Editing a minibinder against an ACR family protein

The target is an ACR family protein from Nitrospirota, possibly a single domain of it: MQAEIADTPQKRAAGLMYRDHLKKDHGMMFFFDQAQEWTFWMKNTLIPLDLIWMDEKKRVIHIERNVPICTRTDDSCPQYRPNDGAMYVLEIAAGTVDGLKIEKGTKLQFANP

The starting binder is: NIFDPLFGELLGEGLEEADEFFAEHADKMTEEQFRQWQREMRRLARLKKRDRAAYERAYEEFMRKWRRILGVD

Structure prediction before any mutation:
């Protein structure tokens, strides 16, 4: 799995906006300084994604699968949030969660920047 | 991407260029510049609702300034 890093407020806000393609098993890993129920959305995101929230021990706590693109121009894009504090969020190509059999409780392996 | 109420006020017309510019150059911004960008975008969104002609002038100045600040002019 190959992930770009979003570890600043501006990078987290930009995310994968306006990308016209994303290779399978590619994505963006979001790093936070504190655990919160970080809300995500698909504004200006042109490819469908799986969204994976993880706790401080890198265990999956919430998954949104096959999240559709948002074509709305009036700020009404759906919002997605976990039910628990997350320290990391992974955005990856839709279908990756099912393909790798990632589920709640799965521990992912990755280095912090 | 993380939810940001600022982007919720963008209506696509003319502001898609600003959104696309931001997405392309966010990695060049300091956090202070990002906060300034957000404040100015919010101001522009409010102005667009109230005075389209003033908005269009302010938008052109805004984009010229930020292209200059981030070295992309």
């Amino acid at each position: 799995m190959q992930a770009e890093i979003a570890d600043t407020p501006q990078k987290r806000a930009a995310g994968l906006m306006y990308r016209d393609h994303l290779k399978k098993d590619h994505g963006m890993m979001f790093f936070f300084d504190q655990a919160q129920e970080w809300t995500f959305w698909m504004k200006n995101t042109l490819i469908p994604l799986d969204l994976i929230w993880m706790d401080e021990k890198k265990r999956v706590i919430h998954i949104e699968r096959n999240v559709p693109i948002c074509t709305r121009t009036d700020d009404s894009c759906p919002q997605y949030r976990p039910n628990d504090g997350a320290m990391y969020v992974l955005e990856i190509a839709a279908g990756t969660v099912d393909g790798l059999k990632i589920e709640k409780g799965t521990k992912l392996q990755f280095a912090n920047p | 991407n993380i939810f940001d109420p600022l982007f919720g006020e963008l209506l696509g017309e003319g502001l898609e260029e600003a959104d696309e510019f931001f997405a392309e150059h966010a990695d060049k911004m300091t956090e202070e510049q990002f906060r300034q960008w957000q404040r100015e975008m919010r101001r522009l969104a409010r102005l667009k609702k109230r005075d389209r002609a003033a908005y269009e002038r302010a938008y052109e100045e805004f984009m010229r300034k930020w292209r200059r600040i981030l070295g992309v002019d």

All structures and binding outcomes here come from computer prediction, and none has been measured.

Step 1. Is it worth making N to P at position 1 and I to A at position 2 in the binder's opening loop? Prediction: probably, as binding is expected to improve. P1 loses the asparagine's hydrogen bonds to target A13 and E91, but keeps the backbone bond to W41 and adds packing against A14, W41 and M42. The smaller A2 gives up target F32 and W38 while retaining R12 and F40. A rigid, nonpolar ring may suit this largely hydrophobic site, though neither edit is tested alone. Both enter the working design.

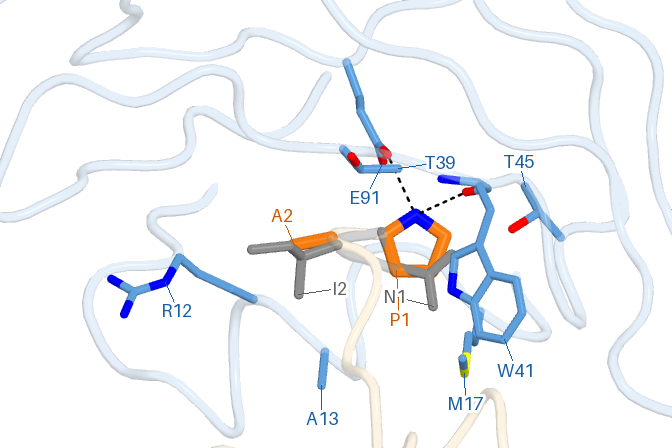
N to P at position 1 and I to A at position 2 near target R12, M17 and W41, with old side chains gray, new ones orange and target residues blue. Dashes in these pictures mark polar contacts in a single prediction; the text counts only contacts that most of the models share.

Step 2. Do A to W at position 2 and E to L at position 31 reduce affinity? Prediction: no, it stays about the same. W2 reaches target P9, A13, F32 and W38, while L31, in the third helix, meets target P9 as glutamate did. There seems to be room for bulk at position 2, with no evident reward. Neither edit is kept.

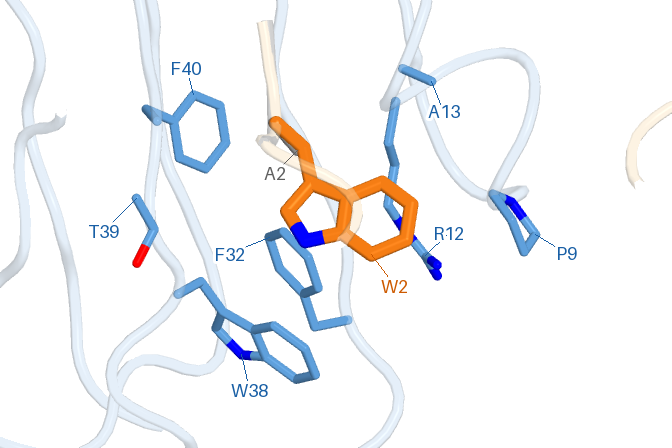
A to W at position 2, with target P9, R12, F32 and W38.

Step 3. Would a variant with P to K at position 1 and A to M at position 2 improve on the working design? Prediction: no, it is a setback. K1 restores hydrogen bonds to target A13 and E91 but loses M42, and M2 reaches target F32 and W38. Since bulk at position 2 was just tolerated, losing proline is the likelier cause. The working design stands.

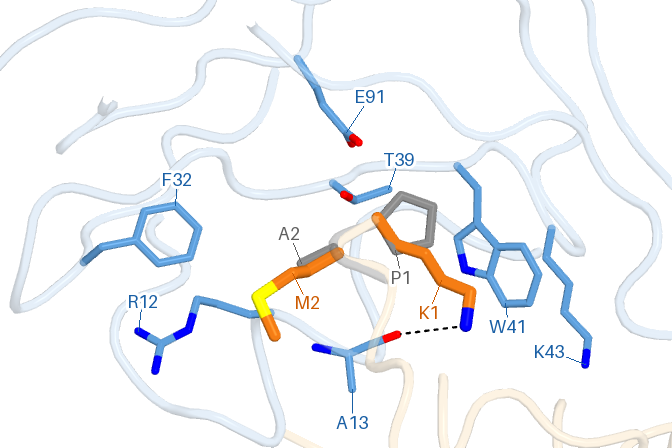
P to K at position 1 and A to M at position 2, near target F32, W41 and E91.

Step 4. Would P to E at position 1 and G to L at position 12 change binding? Prediction: yes, it becomes far weaker. E1 hydrogen-bonds to target W41 and T45, but brings its negative charge close to target E91, which probably repels it. L12 only grazes target K43 and T73, and may strain a loop that had glycine's flexibility. Both are dropped.

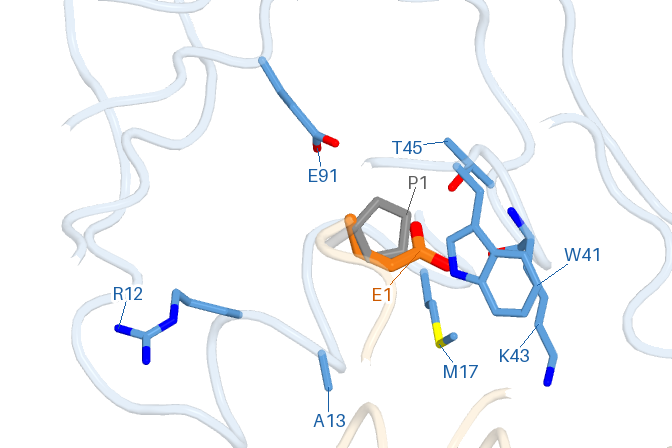
P to E at position 1, with target W41, T45 and E91.

Step 5. Are E to K at position 16, F to L at position 21 and F to L at position 22 worthwhile in the second helix? Prediction: probably not, as binding falls sharply. Binder F22 rested against target Q10, A13 and A14, which leucine hardly reaches. Position 16 has little target contact before or after, and position 21 nothing steady. The lost aromatic packing may matter, and binder D19's added salt bridge to target K43 does not rescue the variant. It is discarded.

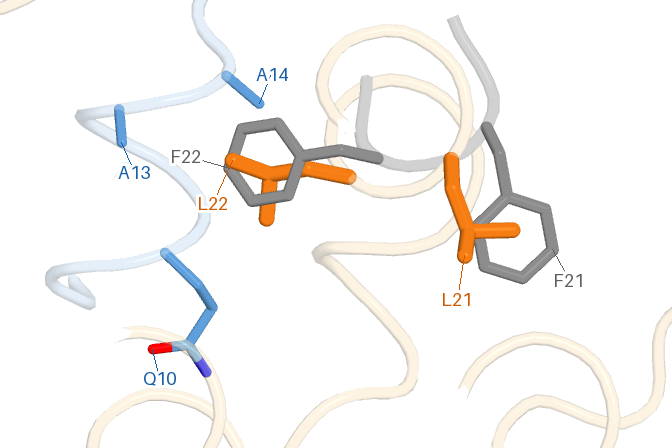
F to L at positions 21 and 22, with target Q10, A13 and A14.

Step 6. Do P to L at position 1, A to D at position 2 and E to Y at position 31 lower affinity? Prediction: yes, greatly, and the variant's placement is too uncertain to read new contacts. Proline's fit against target M17, W41 and M42 is at stake, and aspartate could be unwelcome where alanine touched target F40. The three effects cannot be separated, and none of the edits stays.

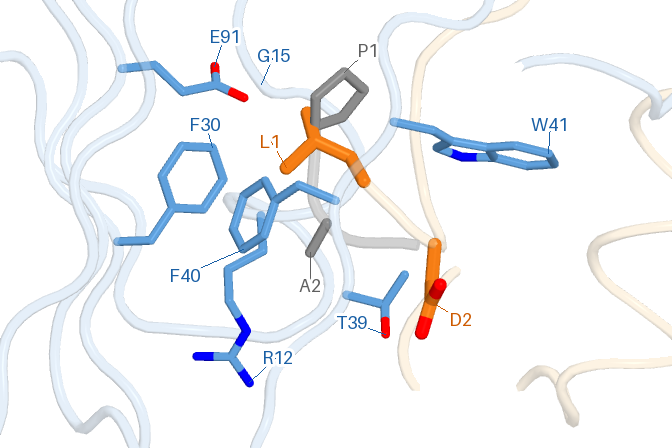
P to L at position 1 and A to D at position 2, near target R12, F40 and W41.

Step 7. Would E to R at position 16, E to Q at position 20 and E to Q at position 31 give a stronger binder? Prediction: no, a much weaker one. Position 16 still skims target Y18 and T73, position 20 still lies against Y18, and position 31 against P9. These contacts do not explain the loss, though the shift toward positive charge might contribute. The working design is unchanged.

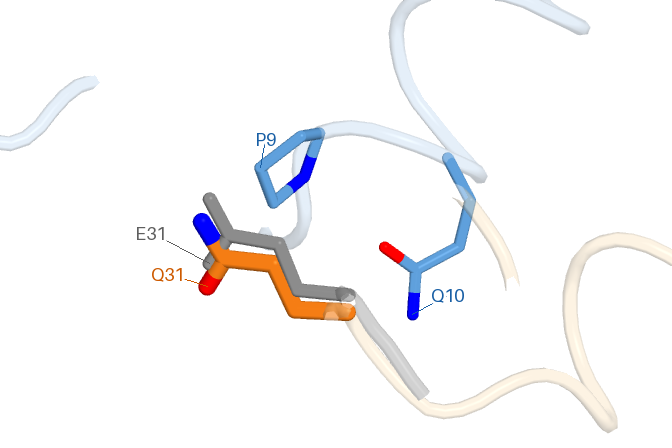
E to Q at position 31, beside target P9 and Q10.

Step 8. Would the binder behave differently with F to L at position 7, D to N at position 27 and E to M at position 31? Prediction: yes, it binds far more weakly, with no reliable placement. Binder F7, in the first helix, lay against target A13 and W41, whereas D27 only brushed target K11 and E31 touched P9. Removing an aromatic partner for W41 is a plausible but unisolated cause. All three are set aside.

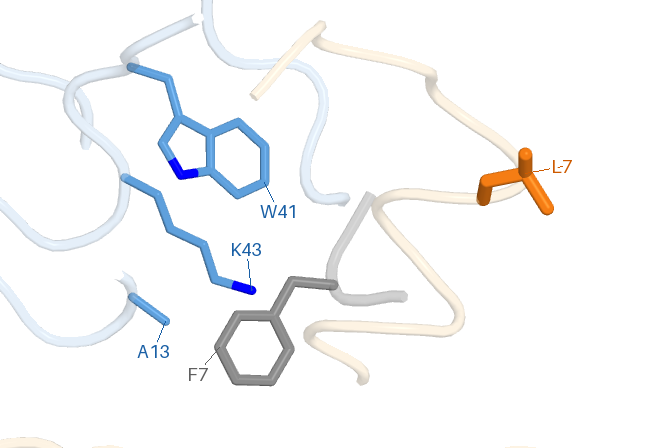
F to L at position 7, laid onto the earlier design's pose, with target A13, W41 and K43.

Step 9. Is it worth trying P to Q at position 1, A to V at position 2 and D to K at position 19? Prediction: probably not, since binding declines. Q1 hydrogen-bonds to target K43, T45 and E91 but loses A14 and M42. V2 adds target F30 and F32, while K19 loosens the aspartate's contact with target Y18. Again, polar bonds at position 1 may be a poor trade for proline's fit. Nothing carries forward.

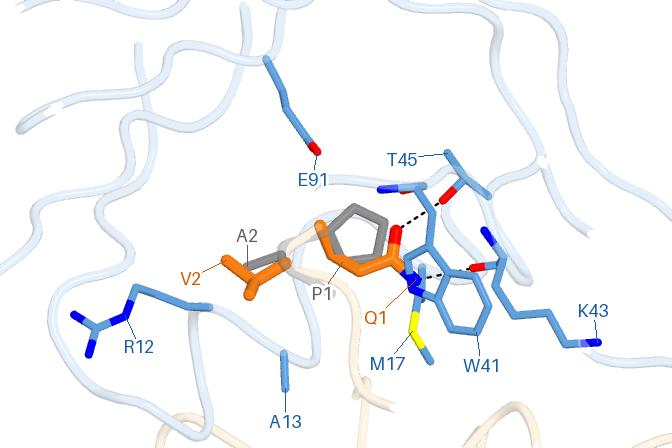
P to Q at position 1 and A to V at position 2, near target R12, K43, T45 and E91.

Step 10. Do F to Y at position 3 and L to T at position 10 weaken binding? Prediction: no, it is essentially unchanged. Y3 keeps phenylalanine's backbone bond to target T39 and its packing with T39, W41 and Q79, suggesting that either ring serves. T10 forms a hydrogen bond involving backbone with target D75, which leucine only brushed. Neither is adopted.

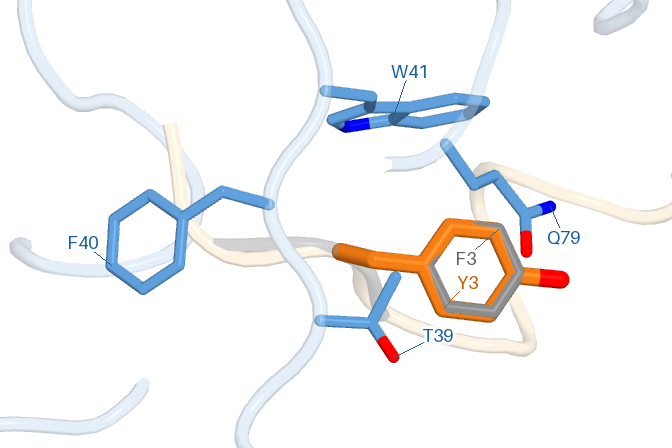
F to Y at position 3, with target T39, W41 and Q79.

Step 11. Would L to Q at position 11, D to L at position 19 and R to A at position 39 improve the working design? Prediction: yes, an improvement. Binder L11 scarcely met target D74, whereas Q11 nestles against S76 and hydrogen-bonds to its backbone. Binder G12 gains a backbone bond to target T73, which binder E16 now also contacts. L19 loosens its hold on target Y18, and position 39 has no steady contact either way. A polar side chain plausibly suits this polar target loop, but the credit is shared. All three are kept.

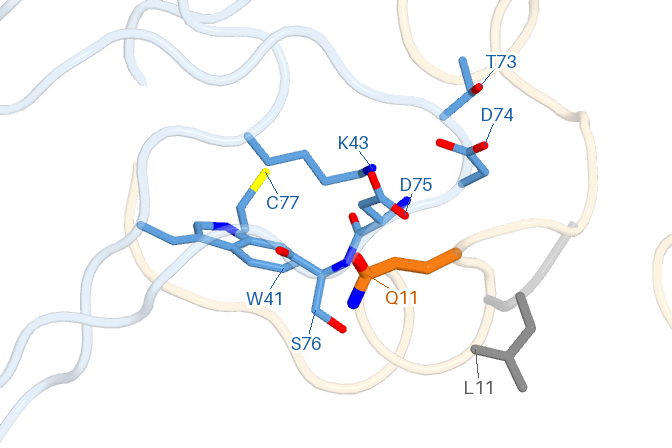
L to Q at position 11, beside target T73, D74, D75 and S76.

Step 12. Would G to R at position 8 and E to K at position 20 alter binding? Prediction: no, not appreciably. Where glycine just grazed target W41, R8 forms a salt bridge with target D75. K20 retains the contact with target Y18. However, binder Q11 shifts from target S76 to T73 and D74, and binder E16 loses T73, so gains and losses may cancel. Neither edit is retained.

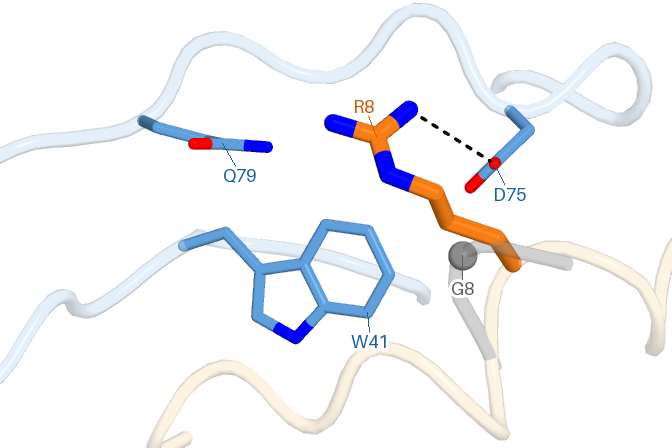
G to R at position 8, with target W41, D75 and Q79.

Step 13. Are E to G at position 16, F to M at position 22 and T to S at position 30 worth making? Prediction: probably not, as a large loss is expected. G16 gives up target T73 and may destabilize its helix. M22 only skims target Q10 and A14, echoing leucine's poor reach, while position 30 remains marginal beside Q10. Binder F7 also loses target W41, and binder Q11 loses S76. The variant is dropped.

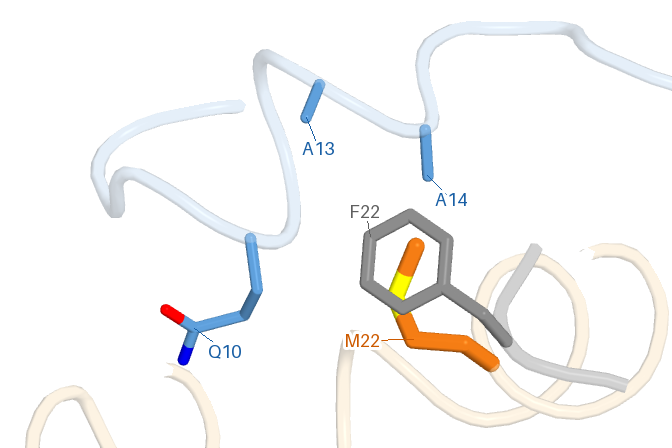
F to M at position 22, with target Q10, A13 and A14.

Step 14. Do G to N at position 12, E to Y at position 20 and F to L at position 34 reduce affinity? Prediction: yes, severely, and the binder's position is uncertain. Binder G12 had bonded to the backbone of target T73, E20 touched Y18, and F34 covered P9 and Q10. A disturbed loop or lost aromatic packing could be responsible. The working design remains.

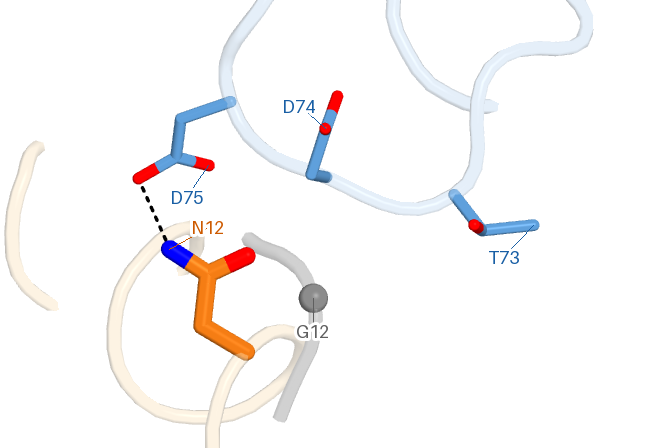
G to N at position 12, near target T73, D74 and D75.

Step 15. Would a variant with G to I at position 8, G to K at position 12 and A to D at position 26 be an advance? Prediction: no, a major setback, with no dependable pose. The binder loses glycines beside target W41 and T73, and gains a charge where A26 sat against target Q10. Crowding or altered loop geometry is possible, but unconfirmed. None is kept.

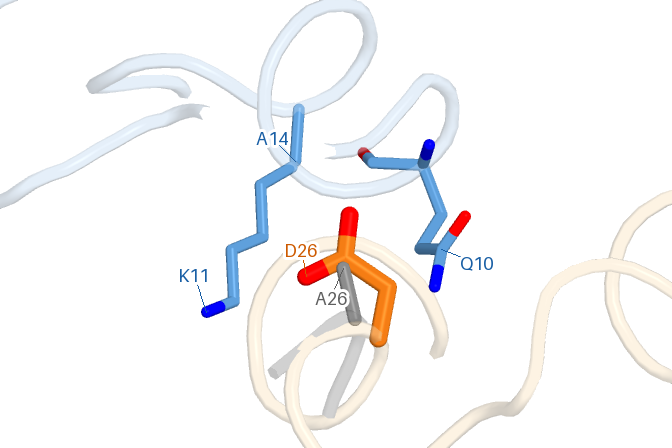
A to D at position 26, laid onto the earlier design's pose, with target Q10, K11 and A14.

Step 16. Would A to L at position 2 and F to Y at position 3 make any difference to binding? Prediction: essentially none. L2 adds target F32 and W38, and Y3 preserves phenylalanine's contacts. Farther along, binder Q11 trades target S76 for D75, and binder G12 and E16 lose T73. Extra bulk at position 2 again brings no net benefit, so the working design stays.

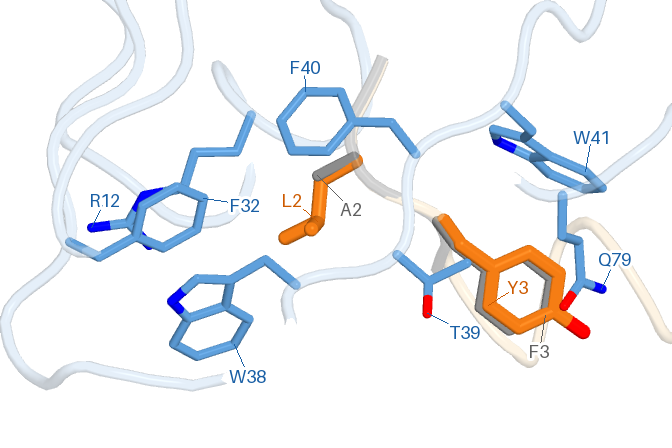
A to L at position 2 and F to Y at position 3, with target F32, W38, T39 and W41.

The best design is the one from step 11, carrying P1, A2, Q11, L19 and A39, and it is predicted to bind far better than the start, with a confidently modelled interface: PAFDPLFGELQGEGLEEALEFFAEHADKMTEEQFRQWQAEMRRLARLKKRDRAAYERAYEEFMRKWRRILGVD

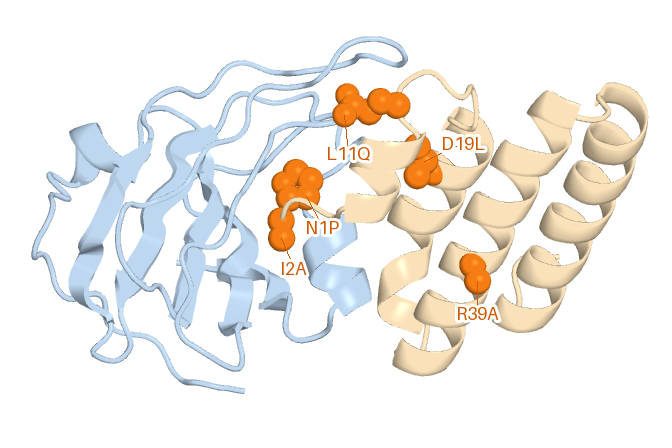
The final complex, with the target pale blue, the binder pale orange and side chains that differ from the start as orange spheres.

The predictions favor a binder whose first three residues form backbone bonds with target W41, R12 and T39. They prefer proline at position 1, against target M17, W41 and M42. Alanine suffices at position 2, though larger hydrophobic residues can fit, and either phenylalanine or tyrosine suits position 3. They also favor keeping binder F7 against target W41, F22 across Q10, A13 and A14, and F34 over P9 and Q10. The target's loop from T73 to S76 appears well served by binder Q11, G12 and E16.

The predictions argue against replacing binder P1, especially with an acid near target E91, against nonaromatic substitutes for those three phenylalanines, and against changing G12 or E16. These edits all came in combinations, so each warning is an inference. Added hydrogen bonds, salt bridges or bulk do not reliably improve predicted binding.